# Side-chain swaps in a nanobody against CA_C3321

The surface this nanobody covers is a patchwork of helix, loop and a little strand on CA_C3321, a UPF0311 protein from Clostridium acetobutylicum. All structures and binding changes described here are computed predictions, not laboratory observations.

Target sequence: MDITNIKEMNYEEVFSITITVDKPILIGQDDIVGRRQLIPIISGKVSGNNFNGKVLPGGIDSQIVRPDGKCELSARYAIRLDDGAAIYIENNGIRTVPDEYIEAVKSGEFVDPNAYYFRTIPTFETYSPKYKWMMNHIFVCCASRLPENVLLKFYKIS

Starting nanobody: EVQLVESGGGLVQPGGSLRLSCAASGFTLSSYTLGWFRQAPGQEREFVAWIHVKYGITYYSDSAKGRFTISRDNAKNTVYLQMNSLKPEDTGVYFCAKGKIAGTKASYYDSWGQGTQVTVSS

The two are predicted to dock like this:
């Protein structure tokens, strides 16, 4: 019996979100803590197979860029699906950027998403029985900064 | 050897249209951003639009939005700027440029064409 064959990890993309954000709000910066900024989440579109809707206003992404350039992201927002169900999302992760692109990313310029690492781990909270299964699975998100929005692809780990 | 050659400039009346071309040689466009800049007499170069050639992602200045369209033809290694609803303030020399970073600052671009004149006059 080869126990190493038990319970292999699989994944599938379930949905994506294109998020529109507002200008960053700088809170503070130093060489010890890093740079704290708040990114208002304005709107967005949710797209998937029987999983479509919009991003509700009022969310925020709290980011800290550490002195070594690593960005730690902590976002809180909600979506409303076309069937009326709402899902609250907490999405935490990191972005690491090769030295040659750091200044461009800091200034908000578009950089090929394959040139940097941007991954997050979302959690979901919902009061709709139809979507409660999302609270019982682990997801990973692949994120890409685009010129006017952020693309997030959500993968369920199974 | 990297070369960028602009063409398609000319004289048009207000409200008219022009299509500029930027033909690239000596490199494969798909690894780069191509940008269009313009320069009016006595002024600094002004950003117009850029396109990330691999992904087709575009970005426009406020003055270009809704009137200009940047596009690519990878088979011809060429980028185009379709300019519609032209105004006298669009007059200037139009330059294409390449860079690895997409952006509105001229300093992000490391190679430039020689420019093509666009004149919008009644």
């Amino acid at each position: 019996m080869d126990i190493t064959n038990i319970k292999e990890m699989n994944y599938e993309e379930v949905f994506s979100i294109t998020i529109t954000v507002d200008k960053p709000i700088l809170i503070g910066q130093d060489d010890i803590v890093g740079r704290r900024q708040l990114i208002p989440i304005i709107s967005g579109k949710v797209s998937g197979n029987n999983f479509n809707g919009k991003v509700l206003p009022g969310g925020i992404d709290s980011q800290i860029v550490r002195p070594d350039g690593k960005c730690e992201l902590s976002a809180r927002y909600a979506i409303r699906l076309d069937d009326g169900a709402a899902i609250y999302i907490e999405n935490n992760g990191i972005r690491t950027v090769p030295d040659e692109y750091i200044e461009a990313v800091k200034s908000g310029e578009f950089v090929d998403p394959n040139a940097y690492y941007f991954r997050t781990i979302p959690t979901f909270e919902t009061y709709s029985p139809k979507y409660k299964w999302m609270m019982n699975h682990i997801f990973v998100c692949c994120a890409s900064r685009l010129p006017e929005n952020v693309l997030l692809k959500f993968y369920k780990i199974s | 050897e990297v070369q960028l050659v602009e063409s398609g400039g000319g004289l048009v009346q207000p409200g008219g249209s022009l299509r500029l071309s930027c033909a690239a040689s000596g490199f494969t466009l798909s690894s780069y951003t191509l940008g269009w800049f313009r320069q009016a007499p006595g002024q600094e170069r002004e950003f117009v639009a850029w396109i990330h050639v691999k992904y087709g992602i575009t970005y426009y200045s406020d003055s270009a939005k809704g009137r200009f369209t940047i596009s690519r033809d990878n088979a011809k290694n060429t980028v185009y700027l379709q300019m519609n609803s032209l105004k006298p303030e669009d007059t200037g020399v139009y330059f294409c440029a390449k860079g690895k970073i997409a952006g509105t600052k001229a300093s992000y671009y490391d190679s430039w064409g020689q420019g093509t004149q666009v004149t919008v006059s009644s």

Residues are numbered sequentially along each chain, without an antibody numbering scheme.

## Y to G at position 55

The binder with this CDR2 swap should bind less tightly than the starting design. Its Y55 hydrogen-bonds to target D112 and N114 and rests against D112. Glycine has no side chain to do either job, and the mutant cannot be placed reliably on the target.

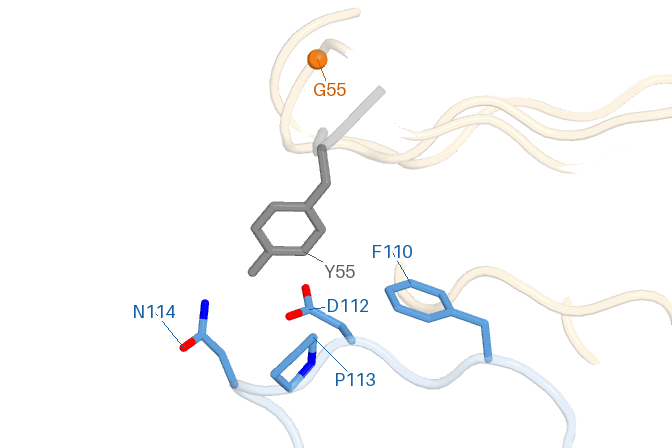
Y to G at position 55 near target F110, D112, P113 and N114, with the old side chain gray, the new residue orange and the target's residues blue. The close-ups each come from a single predicted structure, whose polar contacts are dashed; the discussion ignores those that don't recur across predictions.

## A to G at position 102

Predicted affinity shows little departure from the start with this CDR3 swap. Binder A102 touches target F110, and their backbones share a hydrogen bond. Glycine keeps the bond but gives up the packing, suggesting that the methyl group adds little. Binder I101 also trades target A104 for V111. Alanine stays.

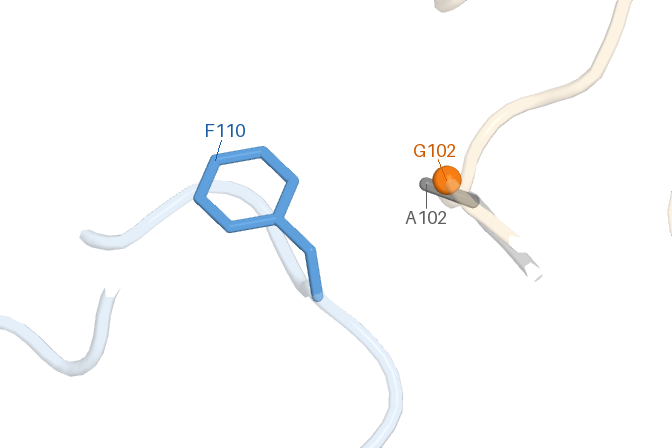
A to G at position 102, beside target F110.

## W to E at position 50

Introduced into CDR2, glutamate leaves modelled affinity about the same. Binder W50 lies against target F110 and P147, whereas E50 meets target L26 in a different pose. The tie therefore says little about whether glutamate suits the original site, and the swap is set aside.

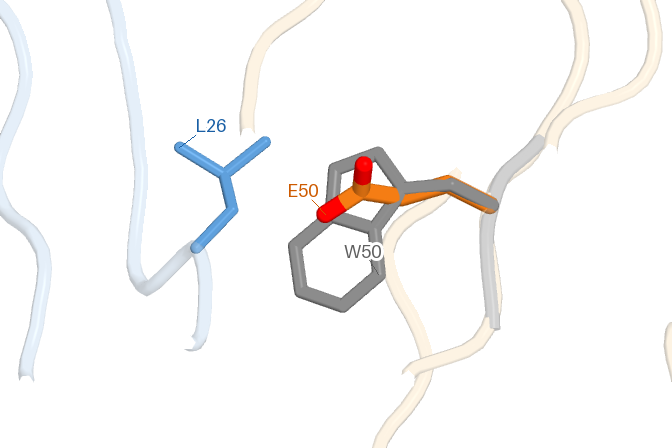
W to E at position 50 near target L26, with the old binder overlaid on the new pose.

## G to S at position 103

This CDR3 mutant should hold the target more tightly than the start. Binder G103 only grazes target E109, while serine hydrogen-bonds to it, and binder I101 now leans on E109 too. A small hydroxyl is a natural partner for a carboxylate, which may explain the gain. This becomes the best design so far.

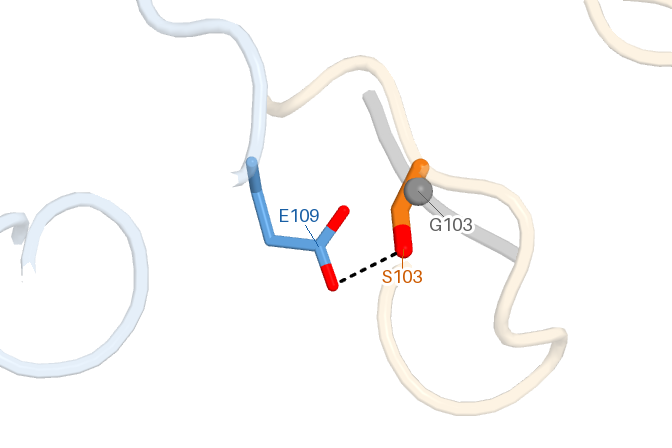
G to S at position 103, beside target E109.

## W to Y at position 50

The affinity prediction for tyrosine is about level with the best design so far. The smaller ring only brushes target F110 and P147, where tryptophan sits snugly, and binder I101 exchanges target E109 for V111. Close packing here seems dispensable in this design, but W50 stays.

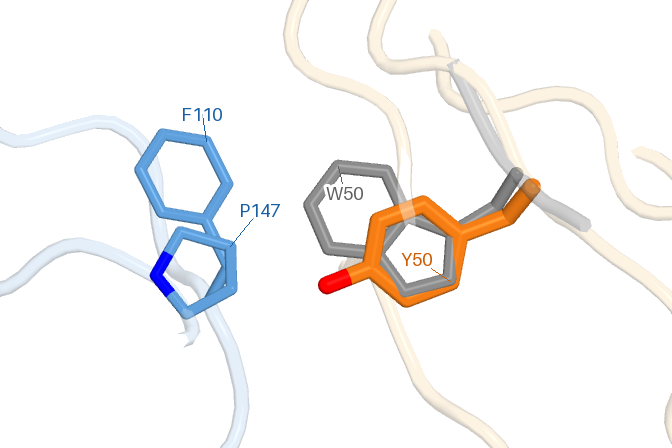
W to Y at position 50, with target F110 and P147.

## A to R at position 102

Placed in the binder, this arginine severely compromises predicted affinity. Alanine's packing and backbone bond with target F110 give way to a complex with no dependable arrangement. A charged group may be unwelcome beside the nonpolar target residues F110 and P147, and the swap is dropped.

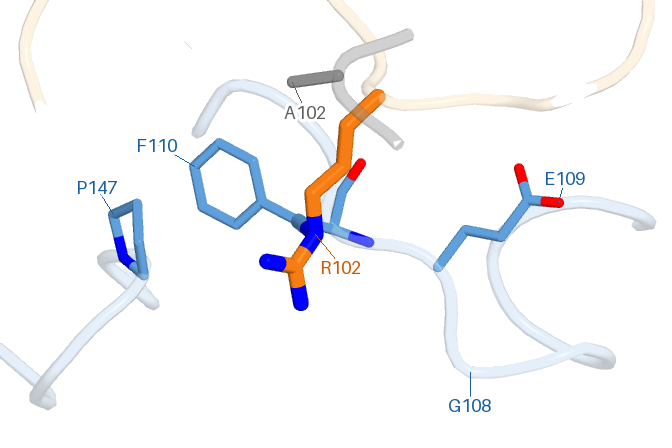
A to R at position 102, near target G108, E109, F110 and P147.

## S to N at position 103

With asparagine here, the binder is expected to bind far more weakly than the best design so far. Serine hydrogen-bonds to target E109, but the mutant has no trustworthy pose. Asparagine can also donate hydrogen bonds, so its size or geometry is the likelier problem. Serine remains.

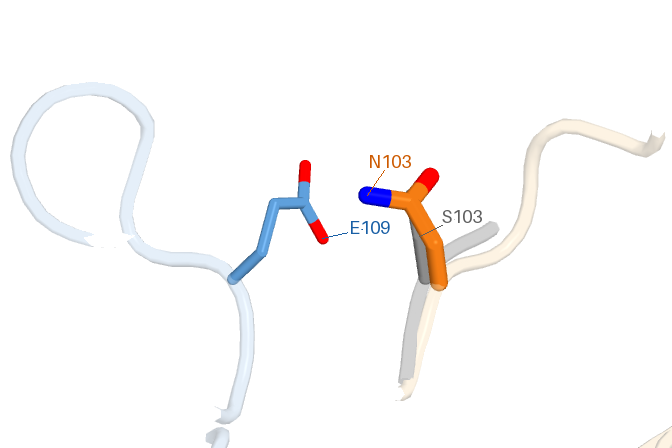
S to N at position 103, beside target E109.

## Y to R at position 55

Computed affinity is essentially unchanged by this swap. Tyrosine hydrogen-bonds to target D112 and N114 and lies against D112 and P113. Arginine keeps a bond to N114 and forms a salt bridge with D112.

Elsewhere, binder H52 gains packing and a hydrogen bond with target D112, while binder I101 and Y108 lose their packing against target E109 and A104, respectively. Gains and losses plausibly cancel, and Y55 is retained.

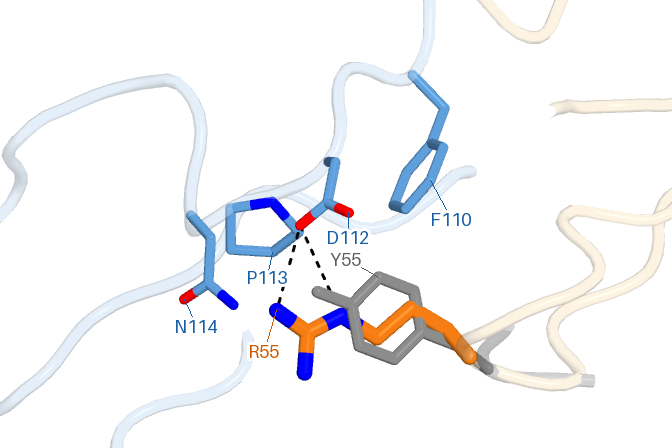
Y to R at position 55, with target F110, D112, P113 and N114.

## H to Y at position 52

Introduced into CDR2, this tyrosine improves predicted affinity. Like histidine, it rests on target F110, but it also presses against target D112 and hydrogen-bonds to it. The longer, hydroxyl-tipped side chain probably reaches the aspartate more easily, outweighing the lost contact between binder Y55 and target P113. Y52 joins S103 in the best design so far.

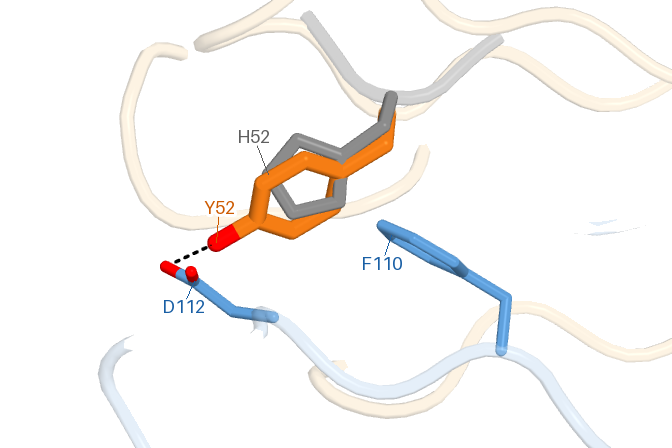
H to Y at position 52, with target F110 and D112.

## Y to M at position 108

This CDR3 mutant should bind less tightly than the best design so far. Binder Y108 lies across target A104 and E109, whereas methionine only skims E109. The backbone bond between binder A102 and target F110 also disappears, hinting that the broad, rigid ring helps seat the whole loop. Tyrosine stays.

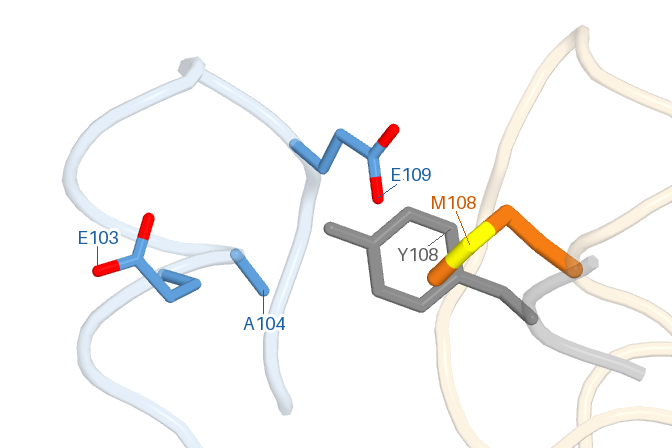
Y to M at position 108, near target E103, A104 and E109.

## A to W at position 102

The affinity prediction here is a large improvement over the best design so far. Alanine contacts only target F110. Tryptophan preserves the backbone bond to that residue and spreads over target F110, V111, D112, P113, L146 and P147. A broad, uncharged ring appears to suit this mostly nonpolar patch, which glycine and alanine are too small to cover and arginine is probably too polar to match.

Binder W50, Y52 and I57 all give up their packing against target F110, while binder K105 gains a salt bridge to target E109. W102 is carried forward.

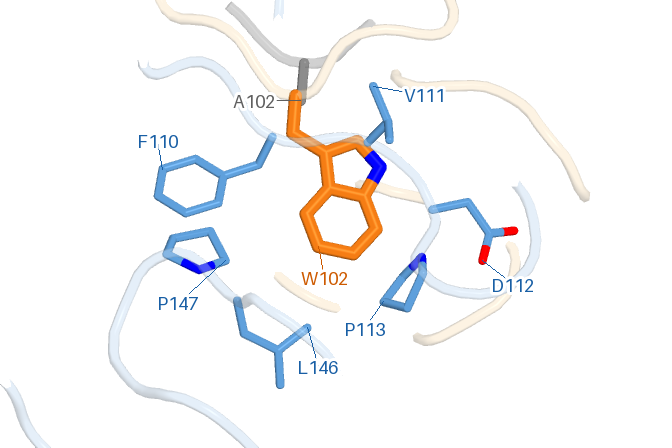
A to W at position 102, among target F110, V111, D112, P113, L146 and P147.

## T to I at position 33

Introduced into CDR1, isoleucine sharply reduces modelled affinity. Binder T33 has no consistent contact with the target, and the mutant yields no reliable pose, so the contacts do not explain the loss. Threonine is kept.

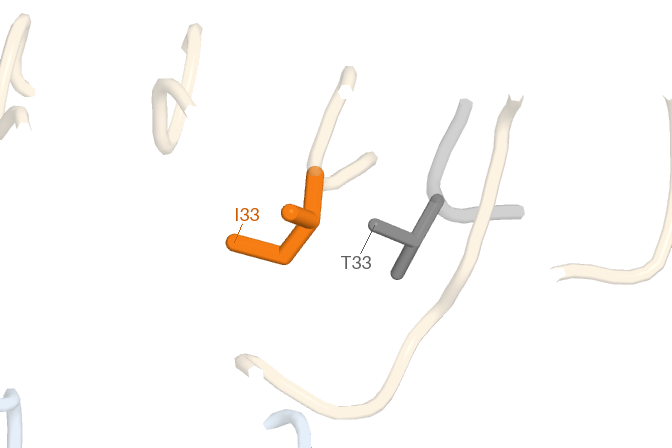
T to I at position 33, with no target residue close enough to show.

## K to R at position 105

The arginine mutant should bind about as well as the best design so far. Both side chains form a salt bridge from CDR3 to target E109, so the positive charge seems to matter more than the group carrying it. Lysine remains.

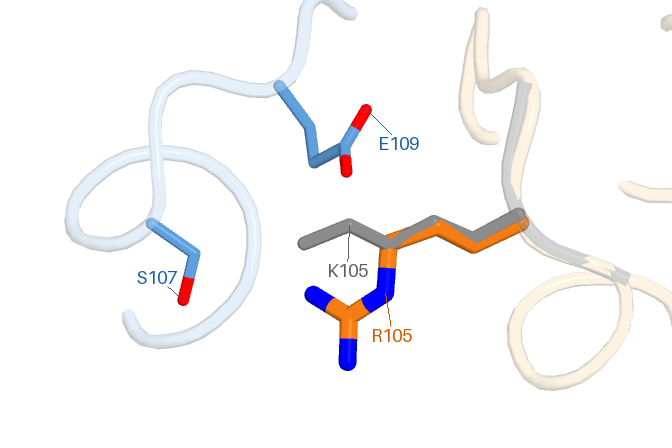
K to R at position 105, near target S107 and E109.

## W to G at position 50

Predicted affinity shows a steep decline with glycine, and the swap is discarded. Binder W50 now rests only on target P147, yet without it the binder's placement becomes uncertain. Tyrosine and glutamate are tolerated in earlier designs, the latter in another pose, so removing the side chain altogether may leave a gap or loosen the binder locally.

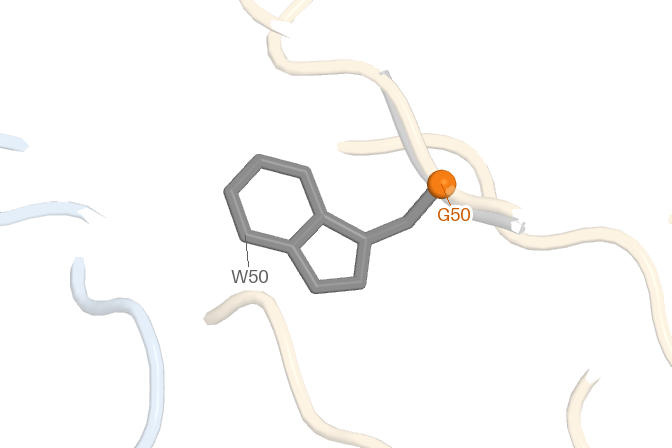
W to G at position 50, with the old binder overlaid on the new pose and no target residue near enough to draw.

## S to H at position 103

Placed in CDR3, histidine greatly weakens computed affinity. No convincing pose emerges to replace the one in which serine bonds to target E109. As with asparagine, the likely lesson is that this position has little room. Serine is retained.

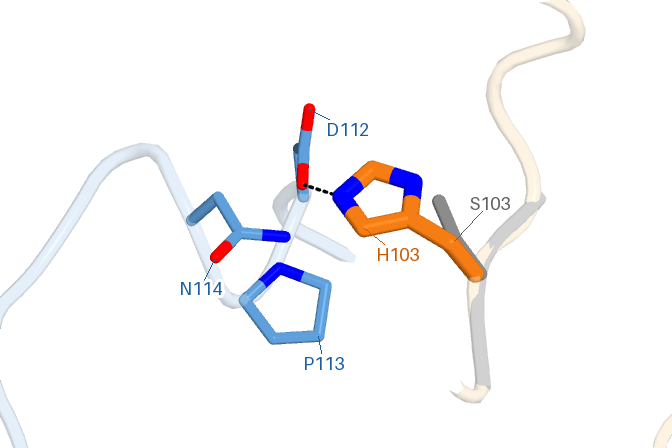
S to H at position 103 near target D112, P113 and N114, with the old binder overlaid on the new pose.

## T to R at position 104

This CDR3 mutant is expected to bind about as tightly as the best design so far. Threonine makes no lasting target contact, and arginine only just reaches target E109. A nearby positive charge apparently adds little without a salt bridge, so threonine stays.

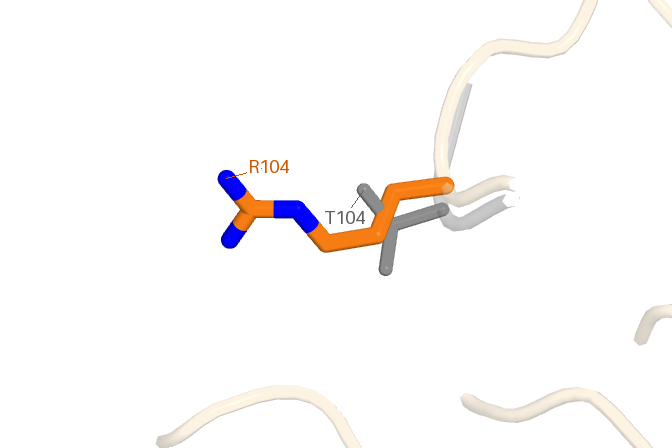
T to R at position 104, with no target residue close enough to show.

## The design with Y52, W102 and S103

The best design overall carries H to Y at position 52, A to W at position 102 and G to S at position 103. It is predicted to bind far better than the start, with moderate confidence in the modelled interface.

Final nanobody: EVQLVESGGGLVQPGGSLRLSCAASGFTLSSYTLGWFRQAPGQEREFVAWIYVKYGITYYSDSAKGRFTISRDNAKNTVYLQMNSLKPEDTGVYFCAKGKIWSTKASYYDSWGQGTQVTVSS

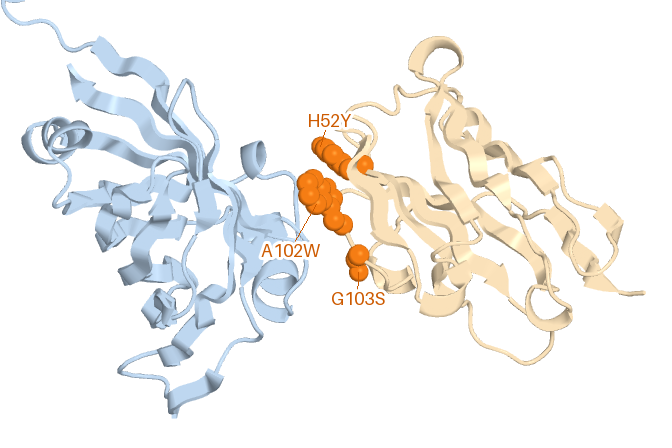
The whole final complex, with the target pale blue, the binder pale orange and the side chains that differ from the start as orange spheres.

## What this target wants

The predictions favor a nonpolar center flanked by partners for two acidic residues. At the center, tryptophan at binder position 102 covers the patch around target F110 and P147 while keeping a backbone hydrogen bond to F110.

Target E109 is best served by a small hydroxyl at binder position 103, and it pairs with either lysine or arginine at 105. Binder I101 and the aromatic Y108 pack around it. Target D112 takes hydrogen bonds from binder Y52 and Y55, plus a salt bridge from binder K54, which is never varied. Binder position 55 favors a long hydrogen-bond donor that also reaches target N114.

In the binder, the predictions argue against glycine at 50 or 55, arginine at 102, larger residues such as asparagine or histidine at 103, and methionine at 108. They also disfavor isoleucine at 33, a reminder that a position without steady target contacts is not necessarily free to change.